Biochemist: The target is an ester cyclase from an unclassified Streptomyces, possibly one domain of it: MSSTLQRAGDVNLTENKAVVQSFVDAWNTRDFDRFAELMGEGAVLRIGGGIVPCDPAATRAIASEWTTAFPDWRFDLLALVAEDDLVVAHMPYSGTHQHAINGIPATGRSCVVDEIVIFRLADQKIAEAWEVYDEAGMWRQLGVDQVATPK

The starting minibinder is: SEEEEELFELIEEALEEIKEENEDTYEALEDRFEYIKKNIKNPEDPEERAYSENYLYSFIDMLLSTGLLDDEEQKEEIKRYAEEVLGVDFEEEQ

The two are predicted to dock like this:
């Protein structure tokens, strides 16, 4: 332990932030083996008023589907704050809609979408996430009329 | 509206409590809430307001379900005002 007197709780916060940083980096470098590996076996995502599985297999499928539709999708990690077992990430994303997804034909348009994702960590893996983003704003930027399409 | 302003005040009080636990968490969340609030109060058009209400819904669901707030009466009050302002039922949509 360094002379800076780190407590066990402070070490856990640092480790939790590192997991989320790795998650973002894995996506941005298309390392989807690592991306999926960071998810807990029973992990779930709360998004758009619903709860969907995001265990490793589900996460890999989601990543494949969305990066096919938006080949240049990336996150811009602007802020990363850990507290207890949570990490709050301000991580806008951007991409260009090049292939169909969710029944919506490619629009060829780009979007930049603001989002906060809150991650709950357990055993150095992501156990739960809350995605807080302007989904309707995304579809508006892409020129799509159907705003409330469920995921 | 008076209910909308009360909801915003309740959320701001909740964020101040979060600040007491972790100032950096507060700064990240408060910045996003101010963005949402601005677009609800001063939308460029009716569609921007509707989109911002969806964003507010997600923000509130996060506050109610993450454990960042631990006062059940406070959470219930936020839920009640949010359901009135947004015209949704958090119990059925969670």
């Amino acid at each position: 332990m360094s002379s800076t007197l780190q407590r066990a709780g402070d070490v856990n916060l640092t480790e939790n932030k590192a997991v989320v940083q790795s998650f973002v980096d894995a996506w941005n470098t298309r390392d989807f083996d690592r991306f999926a590996e960071l998810m807990g076996e029973g992990a779930v995502l709360r998004i758009g008023g619903g709860i969907v599985p995001c265990d490793p297999a589900a996460t890999r499928a989601i990543a494949s589907e969305w990066t096919t539709a938006f080949p240049d999708w990336r996150f811009d990690l602007l802020a990363l704050v850990a507290e207890d077992d949570l990490v709050v990430a301000h991580m806008p994303y951007s991409g260009t809609h090049q292939h169909a997804i969710n029944g919506i034909p490619a629009t060829g348009r780009s979007c930049v979408v603001d989002e906060i994702v809150i991650f709950r960590l357990a055993d150095q893996k992501i156990a739960e996430a809350w995605e807080v983003y302007d989904e309707a704003g995304m579809w508006r930027q892409l020129g799509v009329d159907q705003v409330a399409t469920p995921k | 509206s008076e209910e909308e302003e009360e909801l915003f005040e309740l959320i701001e009080e909740a964020l101040e409590e979060i600040k007491e636990e972790n100032e950096d968490t507060y700064e990240a969340l408060e910045d996003r809430f101010e963005y949402i609030k601005k677009n609800i109060k001063n939308p460029e058009d009716p569609e921007e307001r509707a989109y911002s209400e969806n964003y507010l819904y997600s923000f509130i669901d996060m506050l109610l379900s993450t454990g960042l707030l631990d006062d059940e009466e406070q959470k219930e009050e936020i839920k009640r005002y949010a359901e009135e302002v947004l015209g949704v039922d958090f119990e059925e949509e969670q």

Every structure and binding outcome we discuss is a computational prediction, not a measurement.

True or false: changing the binder's Thr66 to Tyr and Glu93 to Asn favors binding.

Structural biologist: False; predicted binding is far worse. Thr66 lies in a loop against the target's Ile118 and Trp130, its backbone hydrogen bonding to Arg120, while Glu93 has no lasting contact. The variant cannot be placed reliably. Tyrosine may be too bulky here, but neither substitution is tested alone.

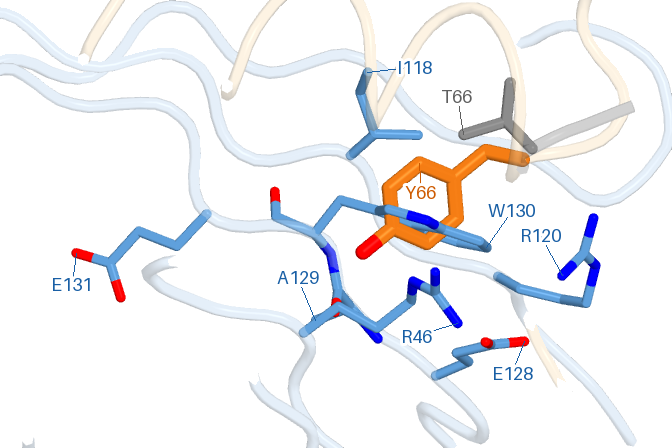
Thr66 to Tyr, overlaid on the parent's pose near Ile118, Arg120 and Trp130, with the old side chain gray, the new one orange and target residues blue. These views use one predicted model apiece and draw its polar contacts as dashes; the text goes by what most predictions agree on, which may be fewer bonds.

Biochemist: Does Tyr57 to Phe bind better or worse than the parent sequence?

Structural biologist: Neither; the prediction is about the same. Both rings rest on the target's Gly49 from helix 3, so the hydroxyl seems dispensable. Tyr57 stays.

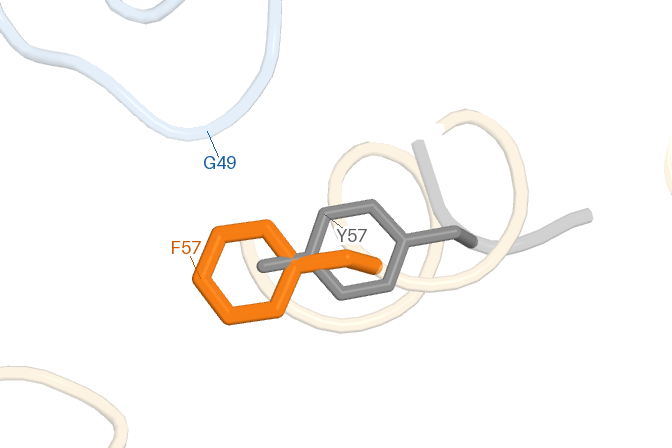
Tyr57 to Phe beside the target's Gly49.

Biochemist: Is the binder improved by Ala28 to Asp with Glu47 to Leu?

Structural biologist: It appears not; predicted binding worsens. Leu47 in helix 3 gains a contact with the target's Val147. In helix 2, Ala28 grazes the target's Val88 and Ile116, and aspartate also brushes Ala79 and His90. A charge on that largely nonpolar surface could cost more than the leucine gains.

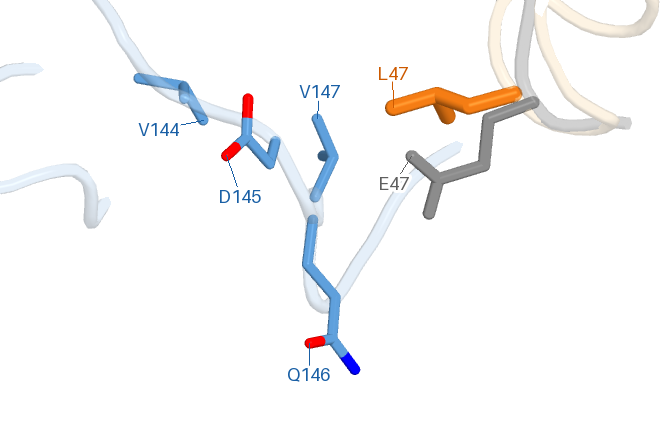
Glu47 to Leu near the target's Val147, with the old binder overlaid on the new pose.

Biochemist: Does Asn54 to Asp with Leu68 to His compromise binding?

Structural biologist: Yes, severely in the prediction, which finds no dependable binding mode. Asn54 in helix 3 has no stable target contact, whereas Leu68, in a loop, sits against the target's Leu86. I suspect the loss of that hydrophobic pairing, though Asp54 may contribute.

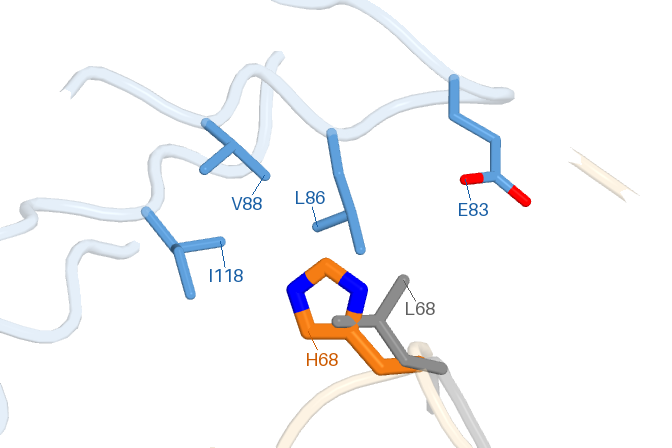
Leu68 to His, overlaid on the parent's pose near the target's Glu83, Leu86 and Ile118.

Biochemist: With Gly67 to Asp, would the complex be more or less stable?

Structural biologist: Less stable, as modelled. This loop glycine skims the target's Arg120. Aspartate lands near the target's Asp85, and the hydrogen bonds from binder Ser65 to Trp130 and from the Thr66 backbone to Arg120 disappear. Repulsion or lost backbone freedom may unsettle the loop.

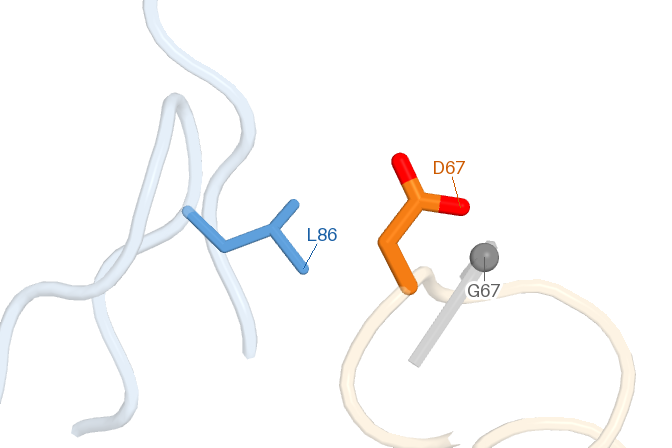
Gly67 to Asp near the target's Leu86.

Biochemist: Does Glu21 to Lys give the target a stronger partner?

Structural biologist: Yes, a much stronger one is predicted. Glu21 in helix 1 holds a negative charge close to the target's Glu83. Lysine only brushes that residue, so relief from repulsion is the likely benefit. Binder Asp45 also gains a salt bridge to the target's Arg140. Lys21 enters the parent sequence.

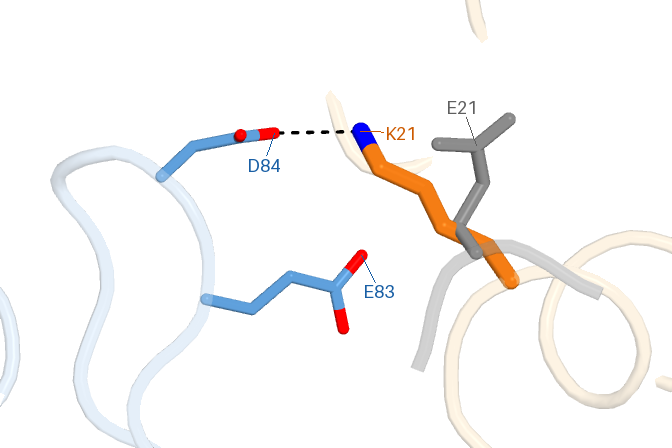
Glu21 to Lys beside the target's Glu83 and Asp84.

Biochemist: True or false: Asp61 to Glu with Leu68 to Gln favors binding over this new parent.

Structural biologist: False; predicted binding falls sharply. In the parent, Asp61 in helix 3 forms a salt bridge with the target's Arg46, and Leu68 meets Leu86. The variant's placement is too uncertain to read contacts. Glutamate keeps the charge, so the polar residue at 68 is the likelier cause.

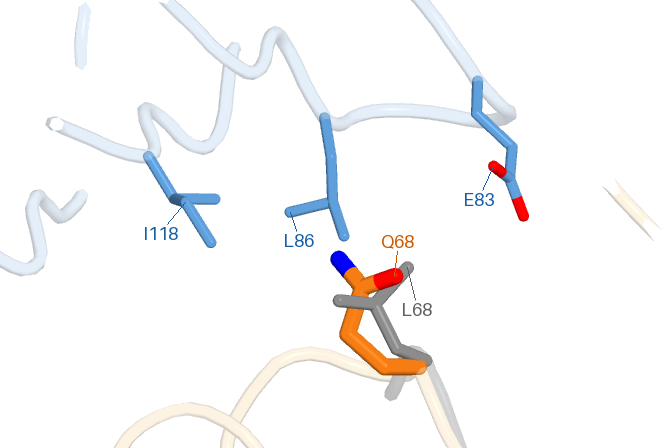
Leu68 to Gln, overlaid on the parent's pose near the target's Glu83, Leu86 and Ile118.

Biochemist: Suppose I'm considering ordering Leu68 to Val alone. Better or worse?

Structural biologist: Far worse, by the prediction. Valine is hydrophobic but shorter, and hardly reaches the target's Leu86. The binder's Asp45 also loses its bridge to Arg140. This single substitution suggests that position 68 needs leucine's reach as well as its nonpolar character.

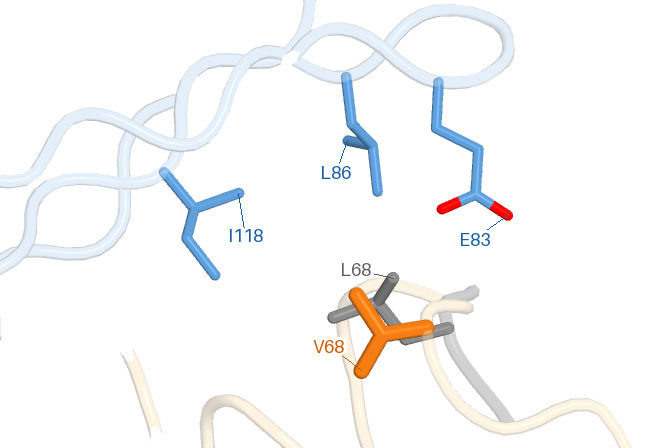
Leu68 to Val near the target's Glu83, Leu86 and Ile118.

Biochemist: Do Ser65 to Arg and Gln74 to Leu improve the binder?

Structural biologist: It appears not; expected binding drops steeply. Ser65 in helix 3 hydrogen bonds to the target's Trp130. Arginine still touches that ring, but loses the bond and brings its positive charge against the target's Arg46. Binder Phe59 also leaves Val132. Position 74 in helix 4 makes no consistent contact either way, so I suspect the arginine.

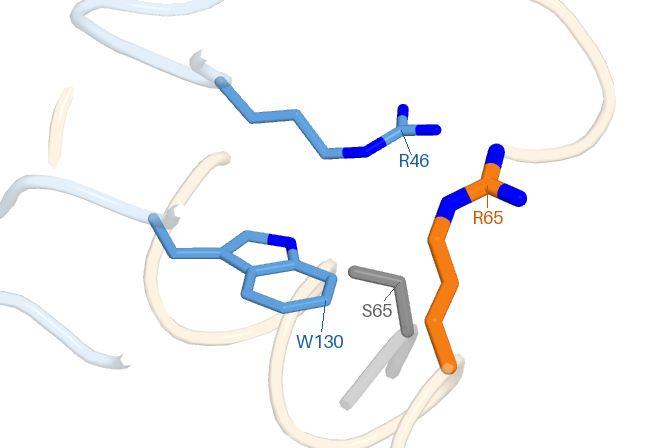
Ser65 to Arg beside the target's Arg46 and Trp130.

Biochemist: Does Tyr51 to Arg with Asp61 to Glu compromise binding?

Structural biologist: Yes, predicted binding declines. Tyr51 in helix 3 lies across the target's Glu135, Ala136 and Trp139, while arginine merely grazes Ala136. Glu61 preserves the salt bridge to the target's Arg46, which points toward the lost aromatic packing as the cause.

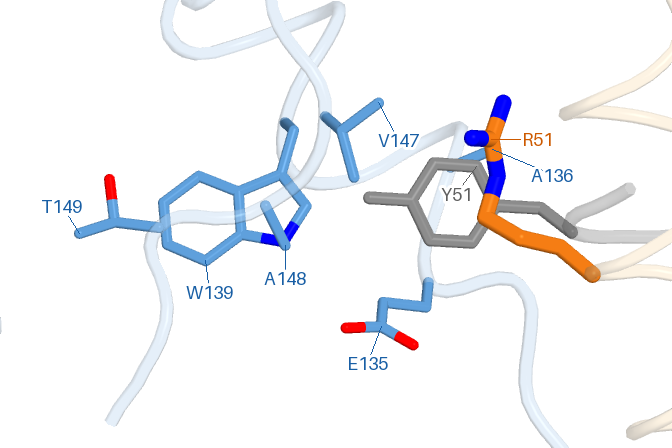
Tyr51 to Arg near the target's Glu135, Ala136 and Trp139.

Biochemist: Would Tyr51 to Phe with Leu68 to Val make the complex more or less stable?

Structural biologist: Much less stable in the model. Phe51 keeps the target's Ala136 and Trp139 but loses Glu135, and Val68 again makes only slight contact with Leu86. Valine alone already brings a large predicted loss, so this says little about phenylalanine.

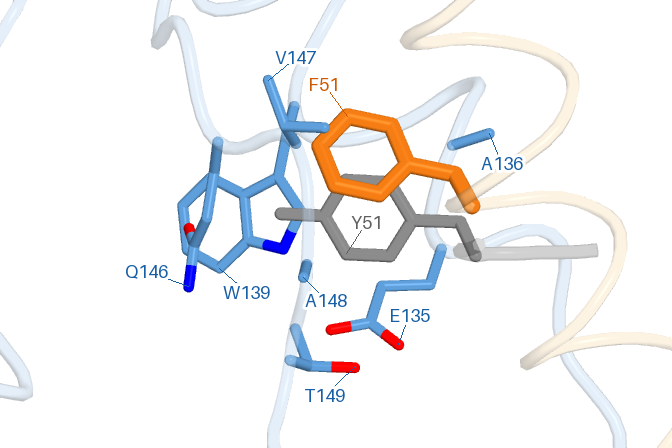
Tyr51 to Phe near the target's Glu135, Ala136 and Trp139.

Biochemist: Does Ser52 to Ala make a stronger partner?

Structural biologist: No, an equivalent one is predicted. Neither side chain at this helix 3 position consistently meets the target. Elsewhere, binder Glu93 pairs with the target's Arg46 but also approaches the like-charged Glu128. Ser52 stays.

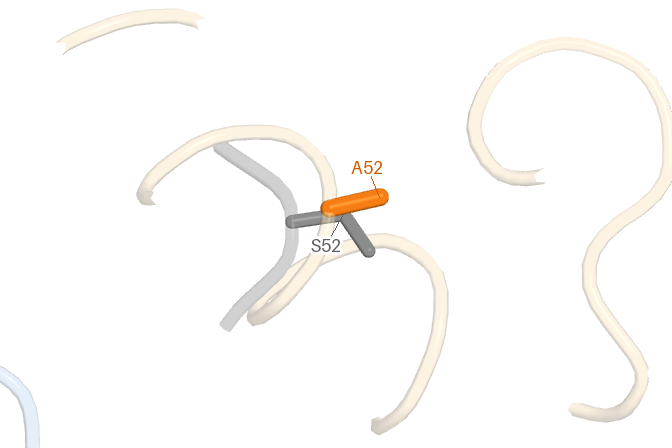
Ser52 to Ala, with no target residue close enough to show.

Biochemist: True or false: Asp24 to Tyr with Leu29 to Val favors binding.

Structural biologist: False; predicted binding is much poorer. In helix 2, Tyr24 rests on the target's Val81 just as aspartate does, while Val29 gives up leucine's light contact with Ile116 and Ile118. Farther off, binder Ser58 loses its hydrogen bond to the Gly48 backbone, and Glu47 nears the target's acidic Asp145. The helices may shift, but the contacts don't single out either substitution.

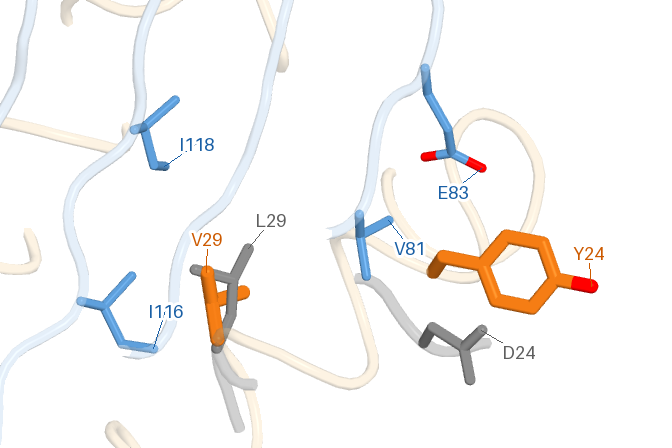
Asp24 to Tyr and Leu29 to Val near the target's Val81, Ile116 and Ile118.

Biochemist: Does Arg32 to Ala with Asp70 to Lys bind better or worse?

Structural biologist: Better; predicted binding improves. Arg32 in helix 2 contacts the target's Ile116 and forms a salt bridge with Asp114; alanine only skims Ile116. However, binder Asp31 is no longer close to Asp114, and Ser58 and Thr66 gain packing on the target's Val132 and Ile118. In the loop, Asp70 has no regular contact, while lysine brushes the target's Asp84. Better charge matching may help, though I can't divide the credit. Both substitutions carry forward.

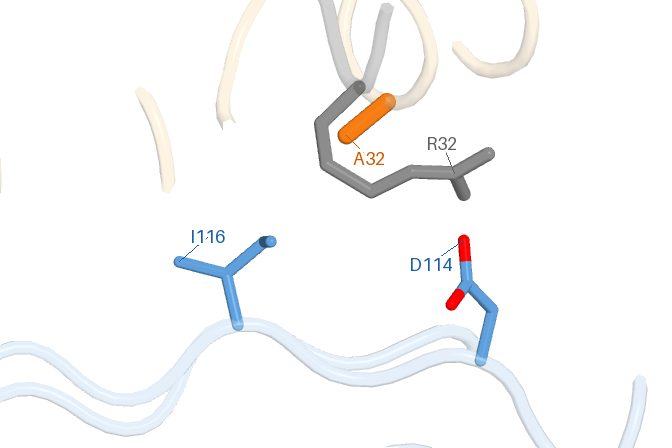
Arg32 to Ala beside the target's Asp114 and Ile116.

Biochemist: Is that parent improved by Thr25 to Ile and Ala28 to Ile?

Structural biologist: It appears so; predicted binding strengthens. Ile25 trades threonine's hydrogen bond to the target's Glu83 for packing on Val81, Glu83 and Val88. Where Ala28 scarcely reaches the target, Ile28 settles against Ala79, Val88, His90 and Ile116. Together they plausibly let helix 2 cover more of these nonpolar strands. Both are kept.

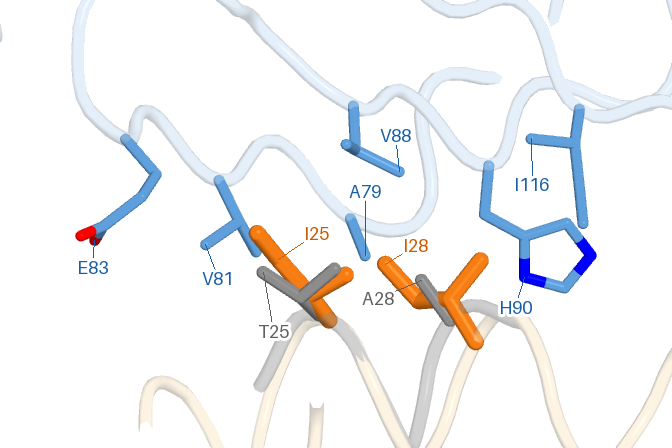
Thr25 to Ile and Ala28 to Ile against the target's Val81, Val88, His90 and Ile116.

Biochemist: Which design comes out best overall?

Structural biologist: The one carrying Lys21, Ile25, Ile28, Ala32 and Lys70. It has a confidently modelled interface and far better predicted binding than the start: SEEEEELFELIEEALEEIKEKNEDIYEILEDAFEYIKKNIKNPEDPEERAYSENYLYSFIDMLLSTGLLKDEEQKEEIKRYAEEVLGVDFEEEQ

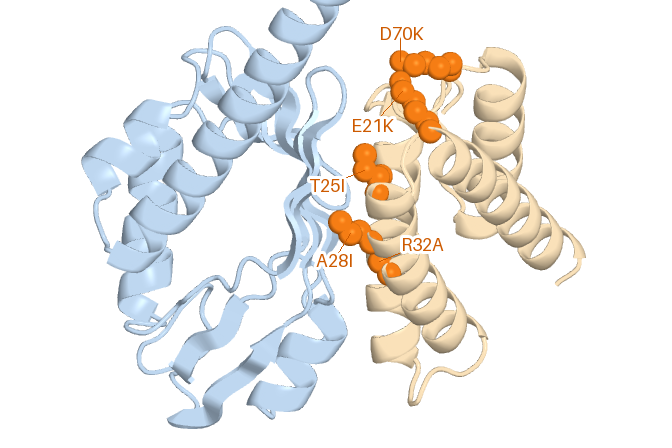
The whole final complex, with the target pale blue, the binder pale orange and side chains that differ from the start as orange spheres.

Biochemist: So what does this target want from a binder?

Structural biologist: The predictions favor hydrophobic coverage of its strands, with matching charges around them. That means isoleucines at binder positions 25 and 28 around the target's Val88, Met62 on Ile118 and Trp130, and a full-length Leu68 against Leu86. They favor lysine at 21, which in the final model forms salt bridges with the target's Glu83 and Asp84, and an acidic residue at 61 facing Arg46.

Along binder helix 3, the modelled interface uses aromatic rings: Tyr51 on the target's Ala136, Tyr55 and Phe59 on Val132, and tyrosine or phenylalanine at 57 on Gly49. The predictions also favor keeping the binder's small Ser65, Thr66 and Gly67, preserving the hydrogen bonds to the target's Trp130 and Arg120.

They argue against acidic residues at binder positions 21 and 67 and against shortening Leu68. Less certainly, because these come only in paired substitutions, they disfavor a polar residue at 68, aspartate at 28, arginine at 51 or 65, and a bulky ring at 66.